# Side-chain substitutions in a minibinder directed at the RNA helicase HrpA

The target was the ATP-dependent RNA helicase HrpA from Gammaproteobacteria.

Target sequence: MNDITVEIAQKVEEILTFTHTLNQRLKGKMDFTMAFALSDIKSQLSGLVYQGFVQKSGYHRLPDLLRYLQAIDKRIDKLAQDVNRDRAAMLRVEQVQQTYQQLLVKLLKSKPIPDEVAEIRYMIEELRVSLFAQQLGTKYQVSDKRILNLIQQF

Starting binder sequence: SGESLLGVLQRIVEATDDVDQLRDLADVFARLRRREREAGLVGPDDMTPEEIREFFDDVIERIERQ

In silico complex, binder last:
Amino acid sequence: MNDITVEIAQKVEEILTFTHTLNQRLKGKMDFTMAFALSDIKSQLSGLVYQGFVQKSGYHRLPDLLRYLQAIDKRIDKLAQDVNRDRAAMLRVEQVQQTYQQLLVKLLKSKPIPDEVAEIRYMIEELRVSLFAQQLGTKYQVSDKRILNLIQQF
Amino acid sequence: SGESLLGVLQRIVEATDDVDQLRDLADVFARLRRREREAGLVGPDDMTPEEIREFFDDVIERIERQ
């Protein structure tokens, strides 16, 4: 049976169910030493699953969103073991995000964001998978250096 | 797959009670089904776009009534 609506609905259900589970885990984390990591995760979640995320992300992106949520779950599993390692990785992501945001601000002044630039957002999510949940695998080879070099070309 | 759309939608509403999200999802799934109908891919037992909208409207009314 070719039922594209059912297939997309199943993926959306998986994403929403997993997000609910993650939100419950995050409510139970009150340790001061984890505060920066938990804040980063909550910010990441709000950028992955939000009002209108299915249309905005596109149907073909939905499996990637689920894998990014699974990577958050793995990050939480490891967080208590080495908070300092997590913070070091988080700062590497933050540098790339800041550079990407500066590019977006620059480009919004003149015209619509090119698709290649819009895709950098998801390259940053793959970077997060590589740094926090390497066992899940990334769609392609990614590093903070590769993303920063790409950003410079715009 | 062998799973009905109604069964999946019921699990979706168990995972979220955010009315704005449910409204956005109603639009997504009704639009997808409408495109499938235009392409001749919808069988007689499949939920129609109108039935999808009605399902979400009923859920939203129950949530807002609470």
């Amino acid at each position: 049976m070719n039922d594209i609506t059912v297939e997309i609905a199943q993926k959306v259900e998986e994403i929403l169910t997993f997000t609910h589970t993650l939100n419950q885990r995050l409510k139970g984390k009150m340790d001061f030493t984890m505060a920066f990591a938990l804040s980063d995760i909550k910010s990441q979640l709000s950028g992955l699953v939000y009002q209108g995320f299915v249309q905005k992300s596109g149907y073909h992106r939905l499996p990637d969103l689920l894998r990014y949520l699974q990577a958050i779950d793995k990050r939480i599993d490891k967080l208590a073991q080495d908070v300092n390692r997590d913070r070091a990785a988080m700062l590497r992501v933050e540098q790339v995000q800041q550079t990407y945001q500066q590019l977006l601000v620059k480009l919004l002044k003149s015209k619509p964001i090119p698709d290649e630039v819009a895709e950098i957002r998801y390259m940053i999510e793959e970077l997060r998978v590589s740094l926090f949940a390497q066992q899940l695998g990334t769609k392609y080879q990614v590093s903070d250096k590769r993303i920063l070099n790409l950003i410079q070309q715009f | 797959s062998g799973e009905s759309l109604l069964g999946v939608l019921q699990r979706i509403v168990e995972a979220t009670d955010d009315v704005d999200q449910l409204r956005d999802l109603a639009d997504v799934f009704a639009r997808l089904r409408r495109r499938e109908r235009e392409a001749g891919l919808v069988g007689p037992d499949d939920m129609t776009p109108e039935e999808i909208r009605e399902f979400f409207d009923d859920v939203i009314e129950r949530i807002e009534r609470q």

All structures and outcomes were computed by predicting and scoring the complex, and none was confirmed by experiment.

## 1. Leu5→Phe

Leu5, in the binder's first helix, rested against target Thr5 and Val6. Predicted affinity fell when it became phenylalanine, so the starting design remained the current lead. The ring kept both contacts and reached target Ala9, but binder Glu3 lost its hydrogen bond to target Gln10. The extra bulk may have displaced the binder's N-terminal end.

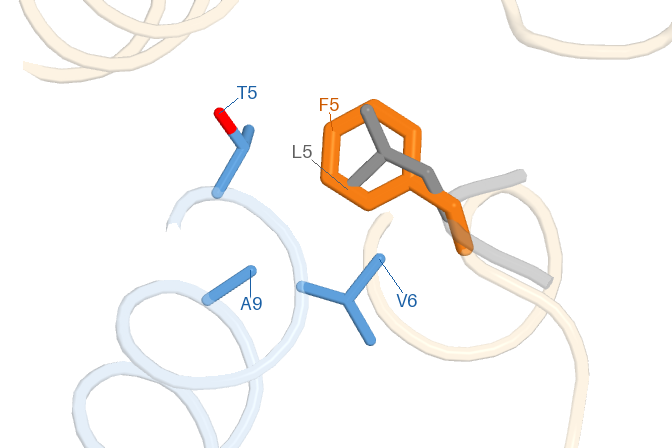
Leu5→Phe near target Thr5, Val6 and Ala9, with the old side chain in gray, the new one in orange and target residues in blue. These views use one predicted model apiece and draw its polar contacts as dashes; the description keeps to bonds found in a majority of the models.

## 2. Gln21→Arg

Gln21, in the binder's second helix, only grazed target Leu16, Val49, Tyr50 and Phe53. The arginine variant was inferior by the score and was discarded. Although the longer side chain settled against Leu16, it brought a charge to a largely nonpolar patch, which probably cost more than the contact returned.

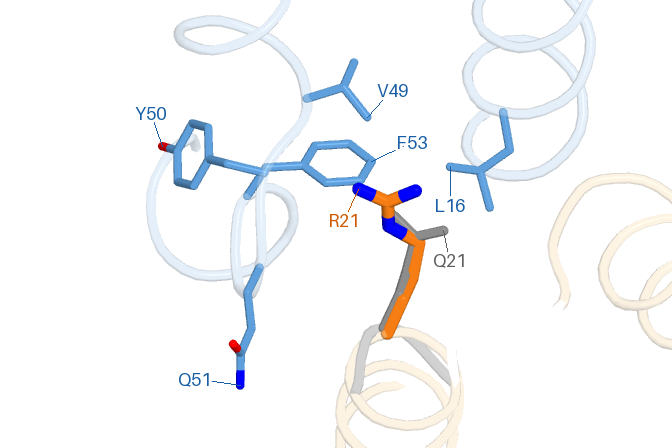
Gln21→Arg beside target Leu16, Val49, Tyr50, Gln51 and Phe53.

## 3. Val8→Ala/Asp24→Glu

Binder Val8, in the first helix, lay against target Ala9 and Gln10, while Asp24, in the second, hydrogen-bonded to the backbone of target Gly52. The modelled interface deteriorated with this pair. Ala8 no longer reached Gln10, whereas Glu24 kept the hydrogen bond, and binder Ile12 and Gln21 gained packing. Lost nonpolar surface at position 8 is a plausible cause, although neither substitution was tested alone.

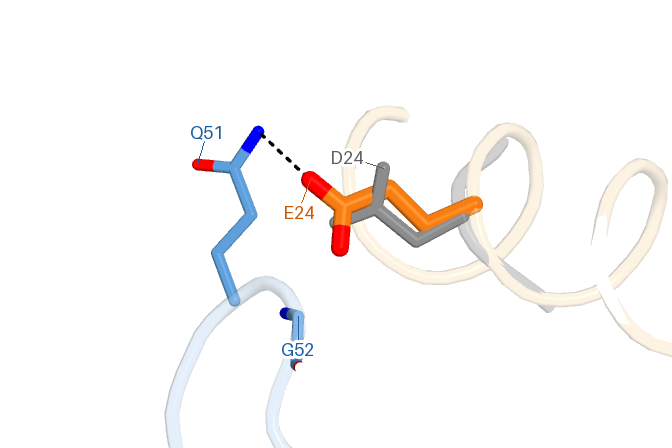
Asp24→Glu with target Gln51 and Gly52.

## 4. Leu5→Met/Ala15→His

Both substitutions lay in the binder's first helix, where Leu5 covered target Thr5 and Val6, and Ala15 met target Leu16. Predicted affinity fell sharply. The variant could not be placed reliably on the target, so its contacts were unknown. Histidine may have been too large for a site that held a methyl group, but the more flexible methionine could also have contributed.

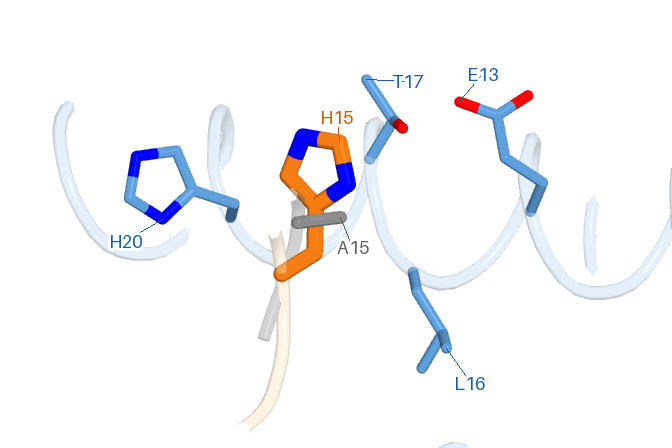
Ala15→His alongside target Glu13, Leu16, Thr17 and His20.

## 5. Leu25→Met/Arg33→Tyr

In the binder's second helix, Leu25 contacted target Val12 and Arg33 formed a salt bridge with target Asp3. The variant was expected to be a much weaker binder than the current lead. Met25 lay against target Val54 instead, Tyr33 scarcely met the target, and binder Phe29 parted from target Thr5. A new hydrogen bond from binder Arg31 to target Gln55 apparently could not offset the altered packing and missing salt bridge.

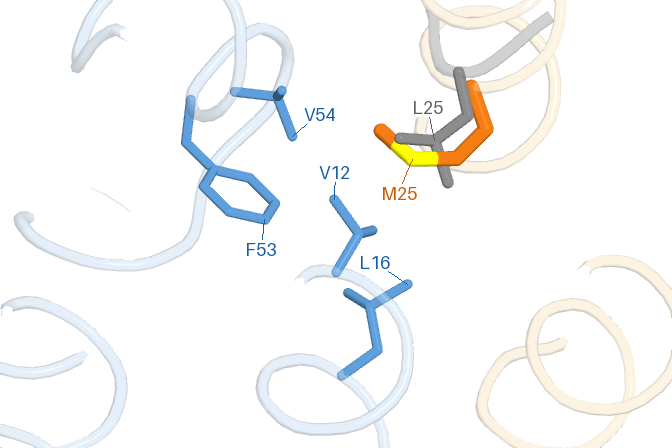
Leu25→Met among target Val12, Leu16, Phe53 and Val54.

## 6. Leu5→Lys/Val8→Ala

Binder Leu5 and Val8 formed a nonpolar ridge over target Thr5, Val6, Ala9 and Gln10. Replacing both was expected to hurt considerably. Lys5 made a salt bridge with target Asp3 and still touched Val6, but it left Thr5, and Ala8 made only marginal contact. Despite some packing gained elsewhere, an exposed ion pair seemed a poor exchange for the ridge.

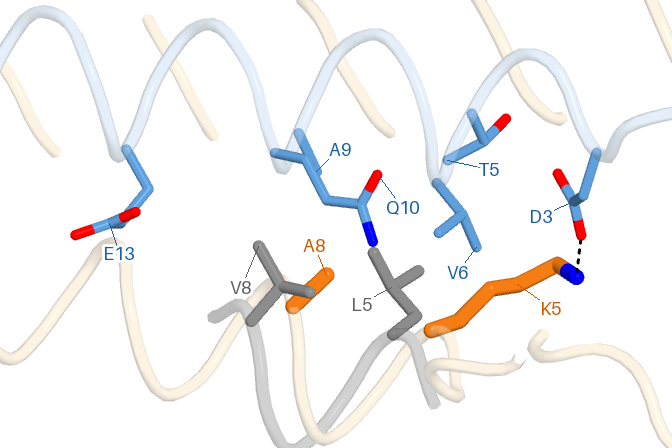
Leu5→Lys/Val8→Ala facing target Asp3, Thr5, Val6, Ala9 and Gln10.

## 7. Leu25→Ala

This substitution trimmed binder Leu25, the partner of target Val12, to a methyl side chain. The modelled interface deteriorated severely, and no dependable binding arrangement emerged. Because nothing else changed, the result singled out Leu25 as a likely hydrophobic anchor, whose truncation would leave a gap against the target helix.

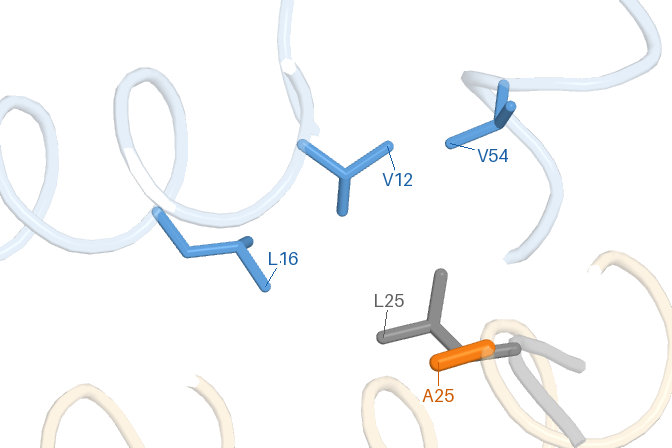
Leu25→Ala with target Val12, Leu16 and Val54.

## 8. Thr16→His/Arg53→Asp

Binder Thr16, in the loop after the first helix, only brushed target Leu16, and Arg53, in the binder's third helix, had no consistent target contact. Predicted affinity rose, and the variant became the current lead.

His16 packed against target Leu16, which binder Ala15 no longer did. Binder Arg33 also gained contact with target Thr5, while binder Glu36 lost its hydrogen bond to the backbone of target Ile4. Better coverage of the leucine by the histidine ring is the most visible explanation, but a longer-range effect of the charge reversal at position 53 cannot be excluded.

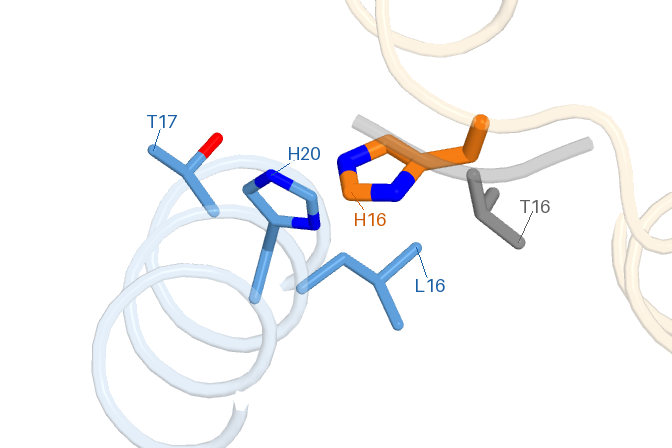
Thr16→His near target Leu16, Thr17 and His20.

## 9. Glu36→Gln

Glu36, late in the binder's second helix, hydrogen-bonded to target Thr5 but held its negative charge close to that of target Asp3. With glutamine the modelled interface improved, and the substitution was carried forward. Gln36 kept the bond to Thr5, added one to Asp3 and leaned on target Ile4. The neutral amide, similar in size to the carboxylate but able to donate hydrogen bonds, probably turned a repulsion into a favorable contact.

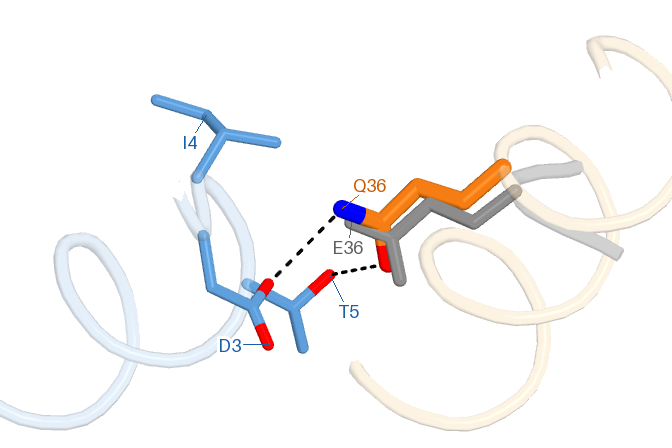
Glu36→Gln beside target Asp3, Ile4 and Thr5.

## 10. Val13→Thr/Arg35→Glu

Neither Val13 in the binder's first helix nor Arg35 in its second made lasting contact with the target. The variant was superior by the score and replaced the current lead. The new residues did not engage the target either, and binder Phe29 lost its contact with target Val12. The contacts therefore did not explain the gain, which could not be assigned to either substitution.

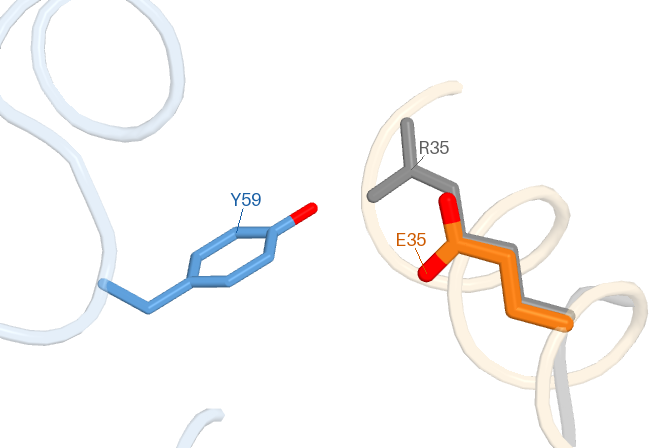
Arg35→Glu shown with target Tyr59.

## 11. Gln21→Ile

In the current lead, binder Gln21 had come to rest on target Leu16. Isoleucine left predicted affinity essentially unchanged and was not adopted. It touched target Tyr50 as well as Leu16, while the packing of binder Asp24 moved from target Gly52 to Gln51. The patch seemed to accept a medium-sized nonpolar residue without rewarding it.

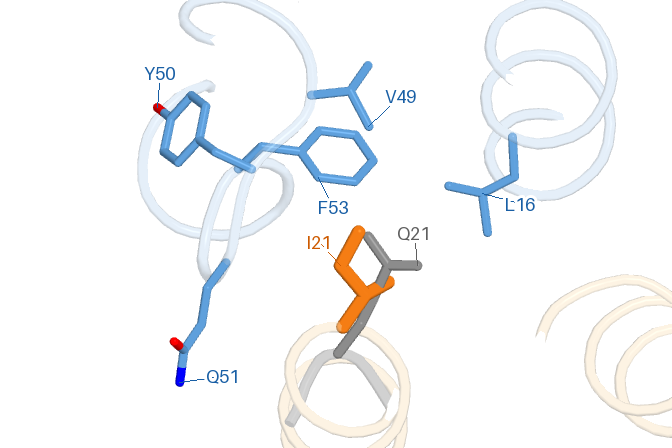
Gln21→Ile with target Leu16, Val49, Tyr50, Gln51 and Phe53.

## 12. Gln36→Lys

Binder Gln36 hydrogen-bonded to target Asp3 and Thr5 and touched Ile4 between them. The lysine variant was about level by the score, so glutamine stayed. Lys36 traded those contacts for a salt bridge with Asp3. Since neutral and positive residues fared alike, the earlier gain here probably came mainly from removing the negative charge.

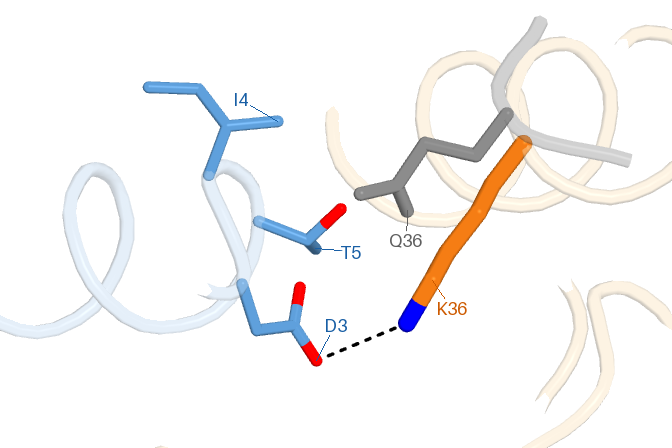
Gln36→Lys next to target Asp3, Ile4 and Thr5.

## 13. Leu25→Thr/Arg31→Lys

On the binder's second helix, Leu25 sat against target Val12, whereas Arg31 only skimmed target Gln55. Predicted affinity fell steeply when both were replaced. Neither new residue held a contact with the target, and added packing by binder Val28 and Phe29 did not compensate. Given the result for Leu25→Ala, the short, polar threonine was the likelier cause.

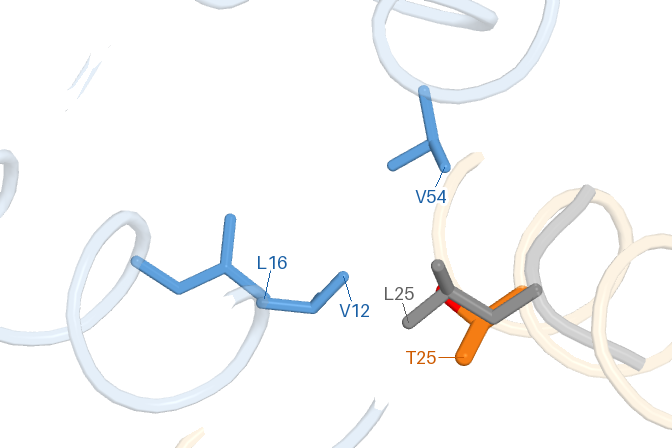
Leu25→Thr opposite target Val12, Leu16 and Val54.

## 14. Leu5→Ser/Leu25→Ala

This variant shortened the binder leucines that met target Thr5 and Val6 (Leu5) and target Val12 (Leu25). It was far inferior by the score. The binder shifted, and neither small residue kept hold of the target. Binder Glu3 and Asp24 lost their hydrogen bonds to target Gln10 and Gly52, and binder Val28 left target Tyr59. Leu25→Ala had been very damaging alone, so the serine's share remained uncertain.

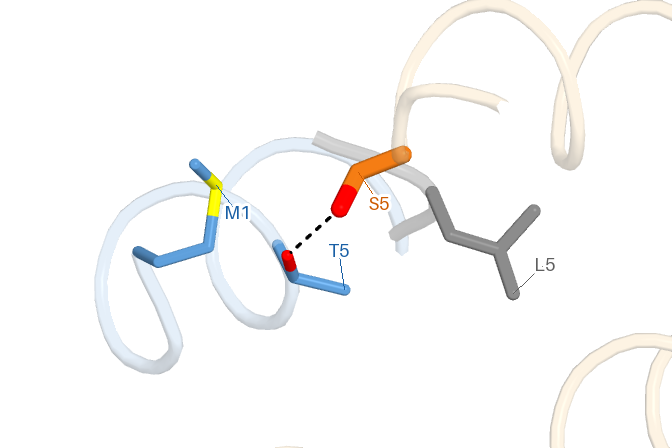
Leu5→Ser with target Met1 and Thr5, the previous binder superimposed on the new pose.

## 15. Asp24→Thr

Binder Asp24 lay against target Gly52 and hydrogen-bonded to its backbone. Threonine was expected neither to help nor to hurt, and the current lead was retained. Thr24 kept the packing but not the hydrogen bond, which binder Gln21 supplied instead, while binder Val28 and Phe29 gained contacts. The bond to this target loop could apparently come from either position.

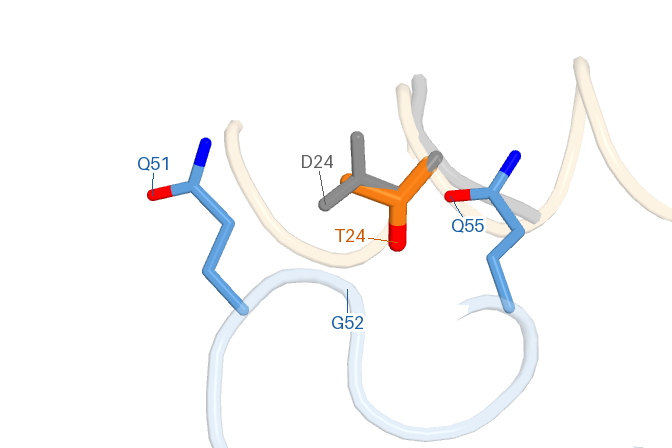
Asp24→Thr near target Gln51, Gly52 and Gln55.

## 16. Ile12→His

Ile12, in the binder's first helix, packed against target Glu13. The histidine variant was expected to be a far weaker binder, and its position on the target could not be predicted with confidence. Although histidine can pair with glutamate, this site probably required an aliphatic shape that fitted closely between the helices, which a flat, polar ring would not provide.

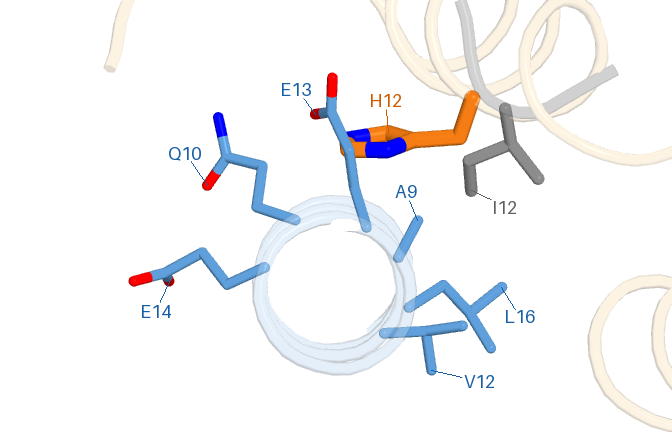
Ile12→His, overlaid on the earlier design's pose, with target Ala9, Val12, Glu13 and Leu16.

## 17. Gln21→Tyr/Arg31→Tyr

Binder Gln21 contacted target Leu16, and binder Arg31 lay just within reach of target Gln55. With tyrosine at both positions, the modelled interface deteriorated. Tyr21 nevertheless spread over target Leu16, Tyr50 and Gln51 and hydrogen-bonded to the backbone of Val49 and Tyr50, while Tyr31 hardly reached target Tyr59. These richer contacts did not account for the decline, and either substitution could have been responsible.

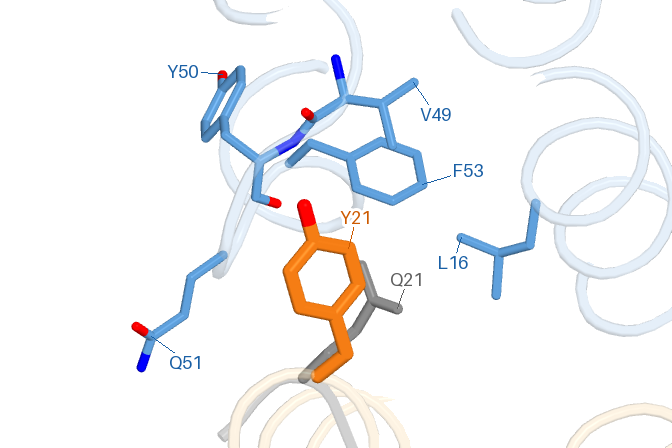
Gln21→Tyr among target Leu16, Val49, Tyr50, Gln51 and Phe53.

## 18. Leu9→Ile

Leu9, in the binder's first helix, made only glancing contact with target Ala9. Predicted affinity held roughly steady, and the substitution was not kept. Ile9 had no persistent target contact, and binder Phe29 exchanged target Ile8 for Thr5. A conservative change at the margin of the interface presumably had little to alter.

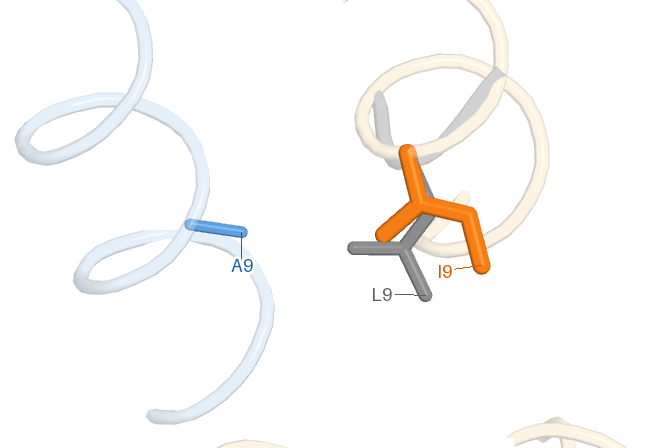
Leu9→Ile with target Ala9.

## The final design and the target's preferences

The best design was variant 10, which carried Val13→Thr/Thr16→His/Arg35→Glu/Glu36→Gln/Arg53→Asp. It was far superior to the starting design by the score, and its interface was predicted with confidence.

Final binder sequence: SGESLLGVLQRITEAHDDVDQLRDLADVFARLRREQREAGLVGPDDMTPEEIDEFFDDVIERIERQ

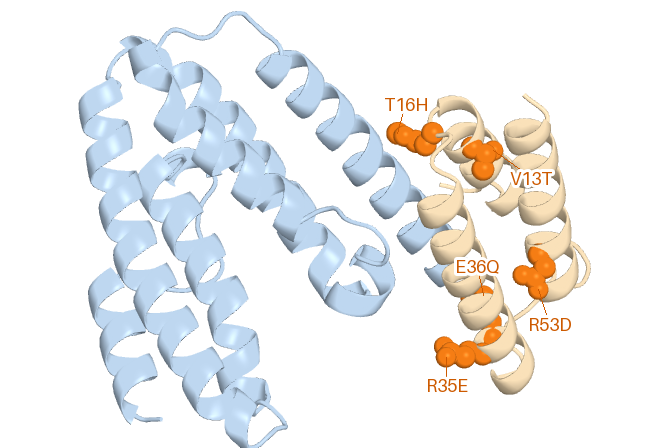
The whole final complex, with the target in pale blue, the binder in pale orange and side chains that differ from the start as orange spheres.

The predictions favored a closely fitted hydrophobic face against the target's N-terminal helix. The clearest requirements were leucine at binder position 25, against target Val12, and an aliphatic residue such as isoleucine at position 12, against target Glu13. Leucine was also preferred at binder position 5, and probably valine at 8, although the latter was changed only in pairs. Binder Val28, Phe29 and Leu32 completed this face over target Thr5, Ile8, Ala9, Val54 and Tyr59, flanked by salt bridges from binder Arg11 and Arg33 to target Glu13 and Asp3, respectively. None of those binder residues was varied alone.

At the rim, the predictions favored glutamine or lysine over glutamate at binder position 36, beside target Asp3. Binder His16 over target Leu16 belonged to a favorable pair with Asp53, while the benefit of Thr13 with Glu35 remained unexplained. Binder position 21 accepted glutamine or isoleucine, and position 24 aspartate or threonine. The changes to avoid, by these predictions, were shrinking Leu25, placing a polar ring at 12, phenylalanine at 5 or arginine at 21, and leaving a negative charge at 36.